The target is large ribosomal subunit protein bL25 from Gordonia.

Target sequence: MSDTTPSIAAAIRTGRGKGAARRARREGQVPAVIYGHGTDPKHLLLPRLELNAILRNNGLNAVIDLDIEGSKQLALTRQVDIHPLRDYIEHVDFLVVRRGEKVIVDVPVLVEGTPMGGTLIVQELGSVEIEAEALHIPENIVVDLENAPAGTLVTAGDLNLQDGVTLVTPAEYAVVAVNEATVVAVEDDEDEAEAEEAAAE

Starting binder, a 72-residue minibinder: DEEEELRELKRFMRKIRKKYRRYKRLGEEGYLTEEIYEYLMHPLKIMVELYREEVEEFPDDEELREIVREVQ

Folding the sequences together gives this model.
């Protein structure tokens, strides 16, 4: 059985990266870190478009063969930080992995289904921390809320986790709730973007 | 466009601080073994240290310095 492991070029970002970091971001690169298992931690820069494509095709916890300035290194995408409003990758953690190793990663929680009428879904956690074998990390965790009534609460302990996956997030933490829709939903701008809108008039 | 870079850096550093505080609270509440606690904390400290030079590009921003001190 053959697996096609995606490959991507990475550049080491040195500690003298002040103006270089700004330039790298303007040049379409993603800052990243690689660490693990006796390796010295390194700050990397990866091409944003290629990284987007790899993660779209392979999931946010993809195993990637990093070409770090000519030296190949297999690494797990341990965490991807995505801008909450502009939906681009801000930063990535890479973890050097070995066969059979357990790792702790964030796995996205996907909500599916339509709850009962007159309700509102409130997702408290977009992801949960789990411990799993590095090569067998679930791509996501699905919560099915089809016909869920008001008052439904799904905790981390209620999640349907495959064998070999251990929850690290406290089991009693709320992941998603279904509430009565009489609560006014507040879409907030938790960023400082409001000052920019005022300038546009 | 230094204002946009500062905002991006602060957003990133605030996410690190938020995770740091969350894991610290979980450890204090007894949800994490010492081994898991150190596993979760170690990357946060690495990231703060690797980004120290970017923080120094904005010396007038006290929040960035406070985050670096807190996560150290």
């Amino acid at each position: 059985m053959s697996d096609t492991t995606p490959s991507i070029a990475a550049a080491i970002r040195t500690g003298r990266g002040k103006g270089a970091a700004r330039r790298a971001r303007r040049e379409g690169q993603v800052p990243a870190v690689i660490y693990g298992h006796g390796t010295d931690p390194k700050h990397l820069l990866l091409p944003r478009l290629e990284l987007n494509a790899i993660l779209r095709n392979n999931g946010l916890n993809a195993v990637i063969d990093l070409d770090i300035e000519g030296s190949k290194q297999l690494a797990l995408t341990r965490q991807v930080d995505i801008h909450p409003l502009r939906d681009y990758i801000e930063h990535v953690d890479f973890l050097v992995v070995r066969r059979g190793e357990k790792v702790i990663v964030d796995v996205p929680v996907l909500v599916e289904g339509t709850p009962m009428g007159g309700t509102l879904i409130v997702q408290e956690l977009g992801s949960v921390e789990i411990e799993a074998e590095a090569l067998h990390i679930p791509e996501n965790i699905v919560v099915d809320l089809e016909n869920a009534p008001a008052g439904t609460l799904v905790t981390a302990g209620d999640l349907n986790l495959q064998d070999g996956v251990t929850l690290v997030t406290p089991a009693e933490y709320a992941v998603v709730a279904v509430n009565e829709a009489t609560v006014v939903a507040v879409e907030d701008d938790e960023d400082e973007a409001e000052a920019e809108e005022a300038a546009a008039e | 466009d230094e204002e946009e870079e500062l905002r991006e850096l602060k957003r990133f550093m605030r996410k690190i601080r938020k995770k740091y505080r969350r894991y610290k609270r979980l450890g204090e509440e007894g949800y994490l073994t010492e081994e898991i606690y150190e596993y979760l904390m170690h990357p946060l400290k690495i990231m703060v240290e690797l980004y120290r030079e970017e923080v120094e590009e904005f010396p007038d921003d006290e929040e960035l310095r406070e985050i670096v001190r807190e996560v150290q």

All structures and binding changes here are computed predictions, unconfirmed by measurement.

## Design 1

With R11L+R22F+E57K, predicted binding to the target is diminished. In the starting binder, R11 on helix 1 contacts the target's H83, P84 and E90, while R22 pairs with the target's E129. E57 on helix 2 hydrogen-bonds to the backbone of the target's K18 and G19. The variant cannot be placed reliably, so lost polar contacts are only a possible cause. The starting binder remains the working design.

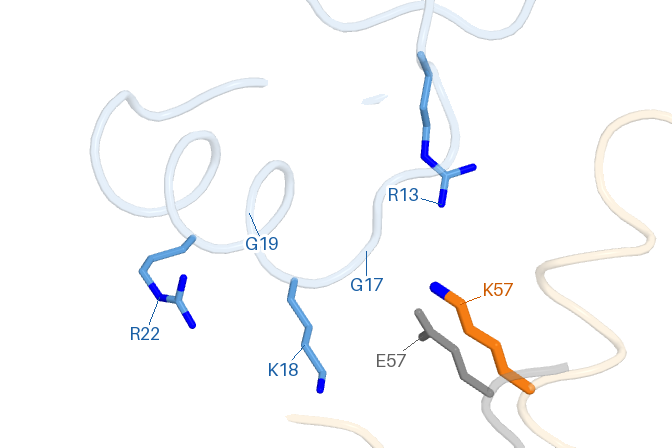
E57K near the target's K18 and G19, with the old side chain gray, the new one orange and target residues blue. Each close-up shows one of several predicted models, with close polar atoms joined by dashes; the text follows the consensus of the predictions, so the two can differ.

## Design 2

Between the working design and the K15R+R22Y variant, the variant is predicted to be much the better binder. K15 on helix 1 only grazes the target, whereas arginine forms salt bridges with the target's D81 and D93 and lies against Q79. Its longer reach and broad charged tip probably suit this acidic patch. The binder's Y22 trades the salt bridge to target E129 for packing against target Y173. Either edit could supply the gain, and both are kept.

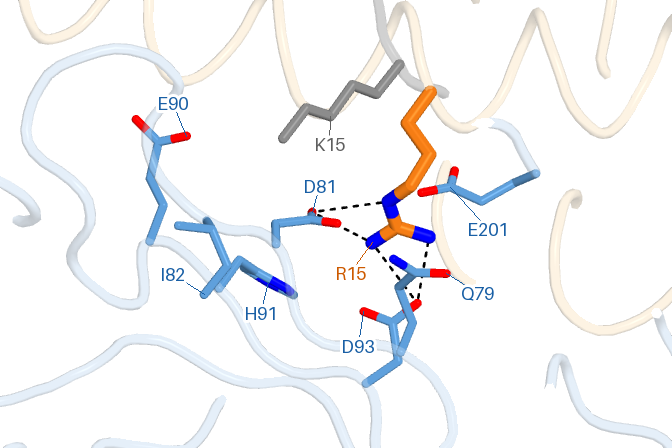
K15R with the target's Q79, D81 and D93.

## Design 3

Introducing E8Q+Y23F+Y39V greatly decreases predicted affinity. Q8 cannot keep E8's salt bridge to target R25, F23 lacks the hydroxyl that bonds to target E129, and V39 offers less surface to target I104. With no trustworthy model of this complex, the blame cannot be apportioned. The working design stands.

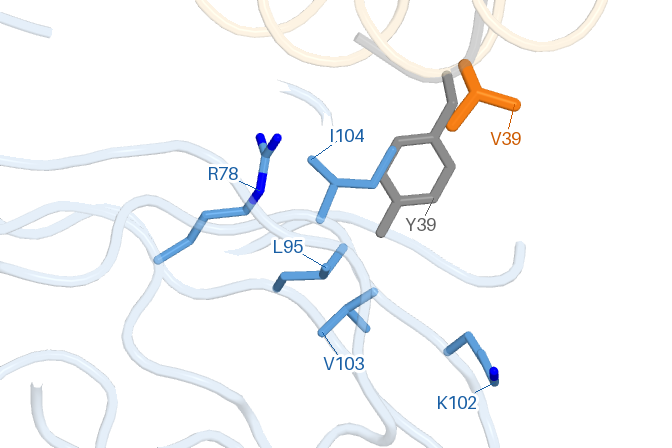
Y39V near the target's V103 and I104, with the variant laid onto the earlier design's pose.

## Design 4

With E2D+E5D+E8M built in, the target is expected to find the binder a tighter partner. Near the start of helix 1, both aspartates pair with the target's R22, and D5 also reaches its R25. M8 gives up a salt bridge to that R25 but still rests against it and target E90. Removing the negative charge beside E90 may help, as may the new pairings. All three edits carry forward.

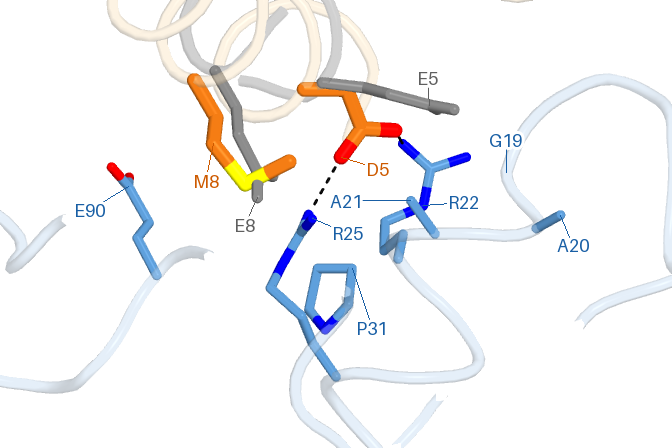
E5D and E8M with the target's R22, R25 and E90.

## Design 5

Set against the working design, M8A+I36K+E57L is a stronger binder in the prediction. K36 on helix 2 keeps isoleucine's contact with target I104 and adds a salt bridge to E131, as lysine's greasy stem and charged tip allow. L57 exchanges a backbone hydrogen bond for packing along the target's G17 and K18. A8 makes little contact, suggesting that bulk there is dispensable. The three edits join the working design.

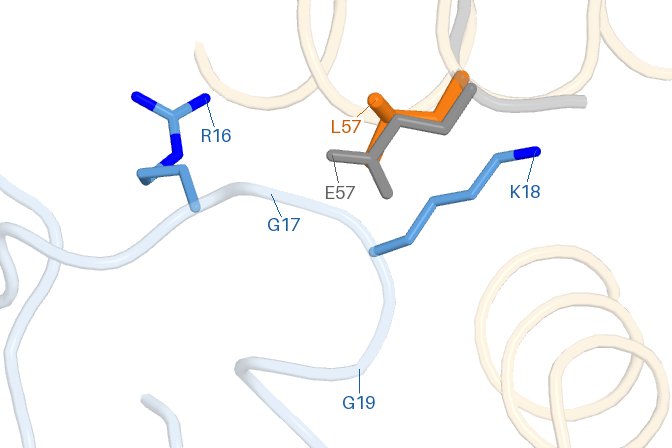
E57L beside the target's G17 and K18.

## Design 6

F12Y+Y39R+I46F weakens modelled binding. The binder's Y12 gains a hydrogen bond to target D93, and R39 gains a salt bridge to target E131 while staying on I104. However, F46 on helix 2 loses isoleucine's seat on the target's Y35 and P41. That nonpolar contact may be worth more than the polar additions. None of the edits is kept.

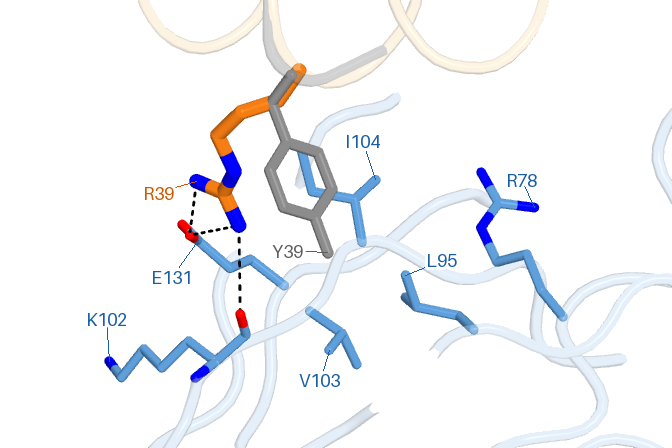
Y39R with the target's K102, I104 and E131.

## Design 7

Of the working design and D5Q+R11N+P43Y, the working design is computed to bind far better. Neutral Q5 loses the salt bridge to target R22. The shorter N11 lets go of the target's H83 and P84 and scarcely reaches E90. Y43 adds contacts with the target's R78 and D93, but these apparently cannot offset the losses on helix 1. The edits are dropped.

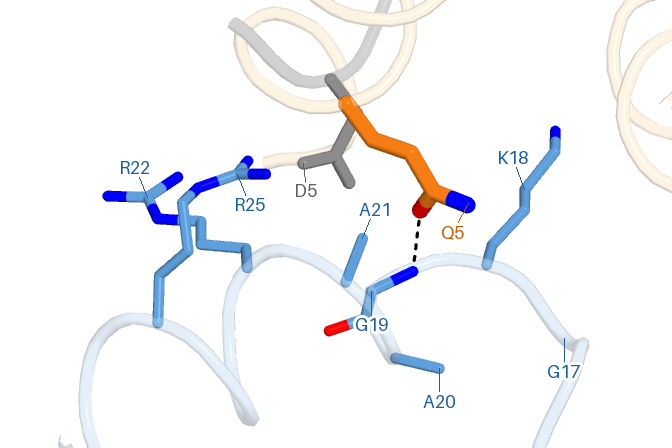
D5Q near the target's K18, G19 and R22.

## Design 8

The E53R+E54K edits sharply lower predicted affinity. In the working design, both helix 2 glutamates form salt bridges with the target's R16. Reversing their charges should turn attraction into repulsion, though this is inference, since no dependable binding arrangement emerges for the variant. Both glutamates stay.

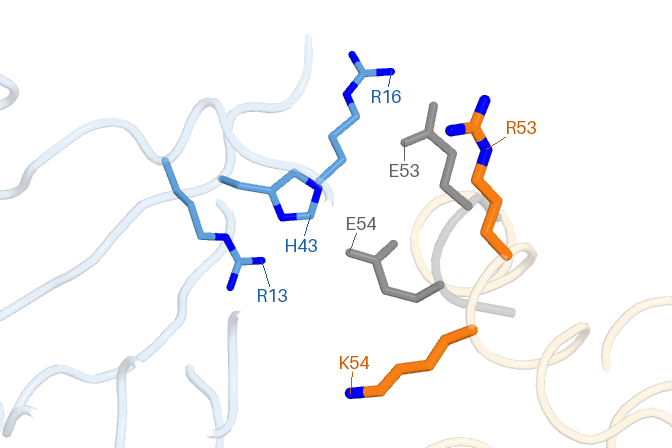
E53R and E54K near the target's R13 and R16.

## Design 9

If E4T+A8Q+L50F is introduced, the binder is predicted to become a looser partner. Position 4 makes little contact before or after, while Q8 adds hydrogen bonds to the target's R25 and Y88. F50 still covers the target's V33, P41 and H43 but loses L50's backbone hydrogen bonds to R16 and H43. The binder's M47 also leaves target V33 and D93, so the larger ring may unsettle helix 2. The working design is unchanged.

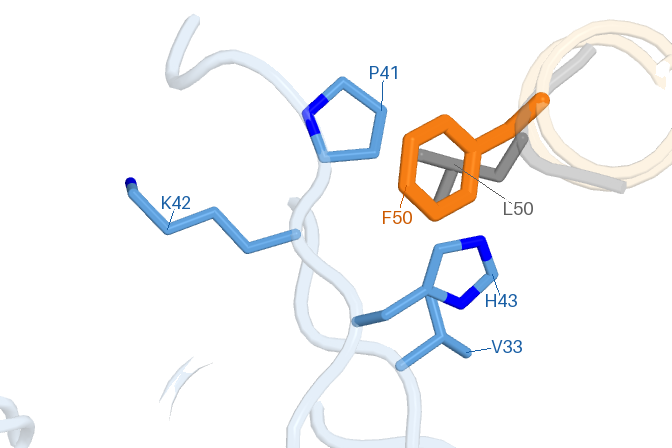
L50F with the target's V33, P41, K42 and H43.

## Design 10

D1V+Y22N+L50N is expected to be a much weaker binder than the working design. V1 replaces an acid beside target R22, N22 removes the ring lying on target Y173, and N50 puts a polar group where leucine covers target V33 and P41. Any of these could hurt, but the variant's placement is too uncertain to say which. All are discarded.

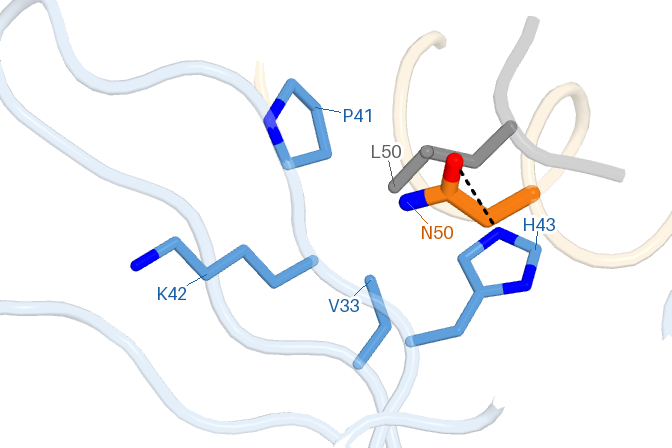
L50N near the target's V33, P41 and H43.

## Design 11

Predicted binding falls with R11T+Y39W+L57V. T11 has no lasting hold on the target, although the binder's R7 takes over the bonds to target H83 and E90. W39 spreads onto the target's R78, L95 and V103 but loses tyrosine's hydrogen bond to the I104 backbone. The smaller V57 touches target K18 but no longer G17. Broader packing at 39 seems not to cover these losses, and nothing carries forward.

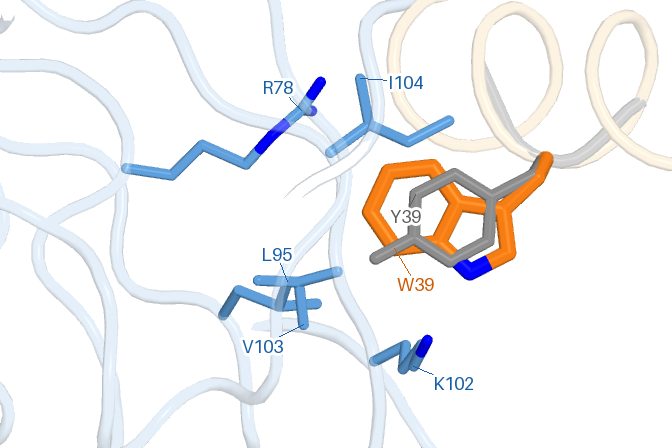
W39, from the Y39W edit, with the target's R78, L95, V103 and I104.

## Design 12

Comparing F12Q+L50H with the working design, the prediction strongly favors the working design. Q12 still touches target H91, but without an aromatic face. H50 hydrogen-bonds to target H43 yet loses V33, as does the binder's neighboring Y51. Both edits make nonpolar contacts more polar, which plausibly explains the drop. Neither is retained.

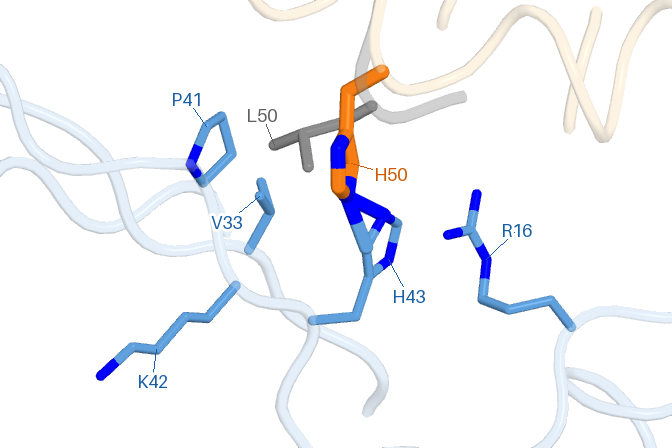
L50H with the target's V33, P41 and H43.

## Design 13

Introducing R15H+Y31M+Y39V causes a large fall in computed affinity. H15 bonds to target Q79 but, being shorter and mostly neutral, loses the salt bridges to D81 and D93. In the binder's loop, M31 stays on target P170 and meets Y173 but gives up tyrosine's hydrogen bond to E172. V39 hardly reaches target I104. All three sites lose something, so none can be singled out. The working design is retained.

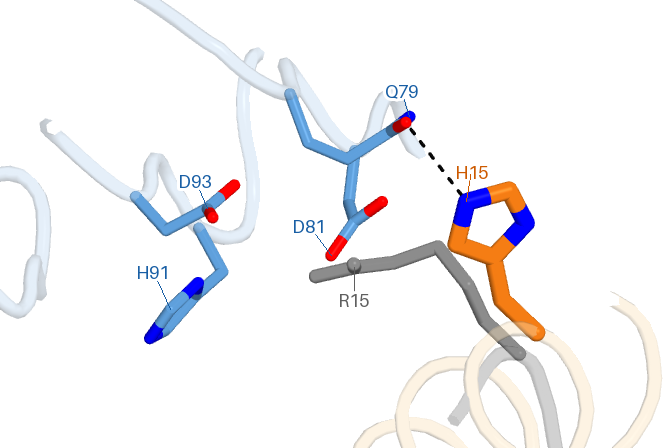
R15H with the target's Q79, D81 and D93.

## Design 14

Given Y31V+K36F, the target is predicted to find the binder a far looser partner. V31 only brushes target P170 and loses E172. F36 leaves target I104 and lies against E131 with no charge to pair with it. Both sites appear to need reach combined with a polar tip. The edits are set aside.

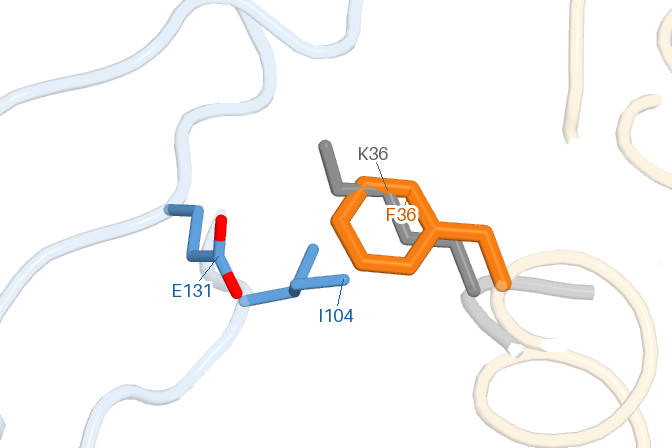
K36F with the target's I104 and E131.

## Design 15

Relative to the working design, Y39F+M47Y+Y51H is modelled as a much weaker binder. F39 packs more widely but has no hydroxyl to bond to the target's I104 backbone. Y47 keeps methionine's partners and adds a hydrogen bond to the backbone of target F94. H51 retains target H43 but loses V33 and H91. Salt bridges from the binder's K19 and E54 also vanish, hinting at a wider shift in fit. These edits are not adopted.

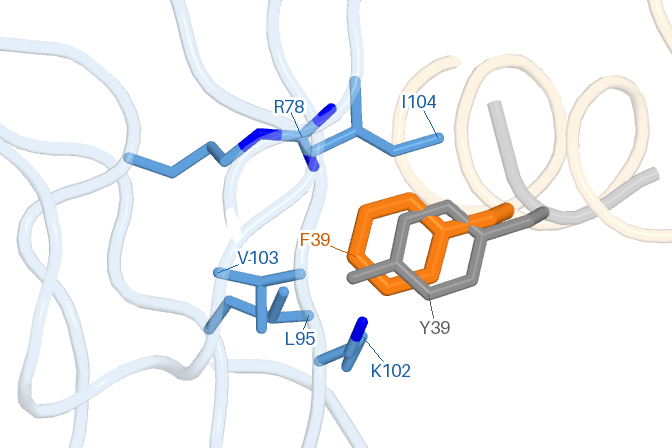
Y39F with the target's R78, L95, V103 and I104.

## What the predictions favor

The best overall is design 5, which carries E2D+E5D+E8A+K15R+R22Y+I36K+E57L. It is predicted to bind far better than the starting binder, with a confidently modelled interface.

Final sequence: DDEEDLRALKRFMRRIRKKYRYYKRLGEEGYLTEEKYEYLMHPLKIMVELYREEVELFPDDEELREIVREVQ

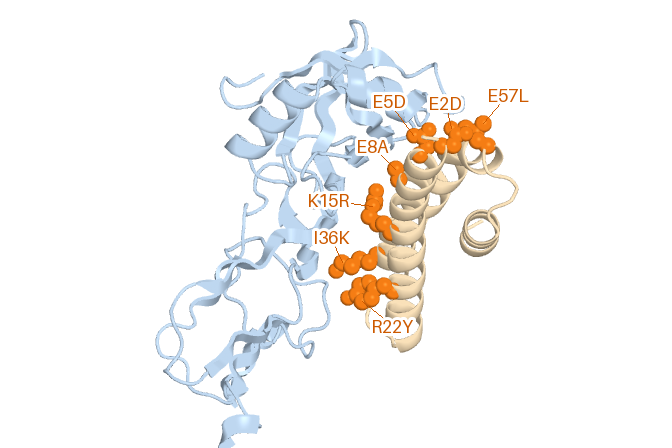
The final complex, with the target pale blue, the binder pale orange and side chains that differ from the start as orange spheres.

Every design changes several residues, so the preferences at single positions are inferences. The predictions favor charges matched to each patch of the target. Acids at binder positions 2 and 5 meet target R22, and those at 53 and 54 meet target R16. Long basic side chains suit the acidic sites: binder R11 at target E90, R15 at D81 and D93, and K36 at E131. Position 8 can be small and neutral.

They also favor nonpolar binder residues on the target's strands and adjoining loops: F12 on H91, and I46, M47 and L50 across V33, Y35 and P41, with L57 along G17 and K18. Tyrosine suits binder position 22, against target Y173, and positions 23, 31, 39 and 51, where it both packs and hydrogen-bonds to target E129, E172, I104 and H91, respectively.

The changes to avoid are positive charge facing target R16, shorter replacements for the binder's R11 and R15, the loss of its hydrogen-bonding tyrosines, polar side chains at 50, and bulky rings at 46 or 50. New contacts often accompany weaker predicted binding when established ones are lost along the way.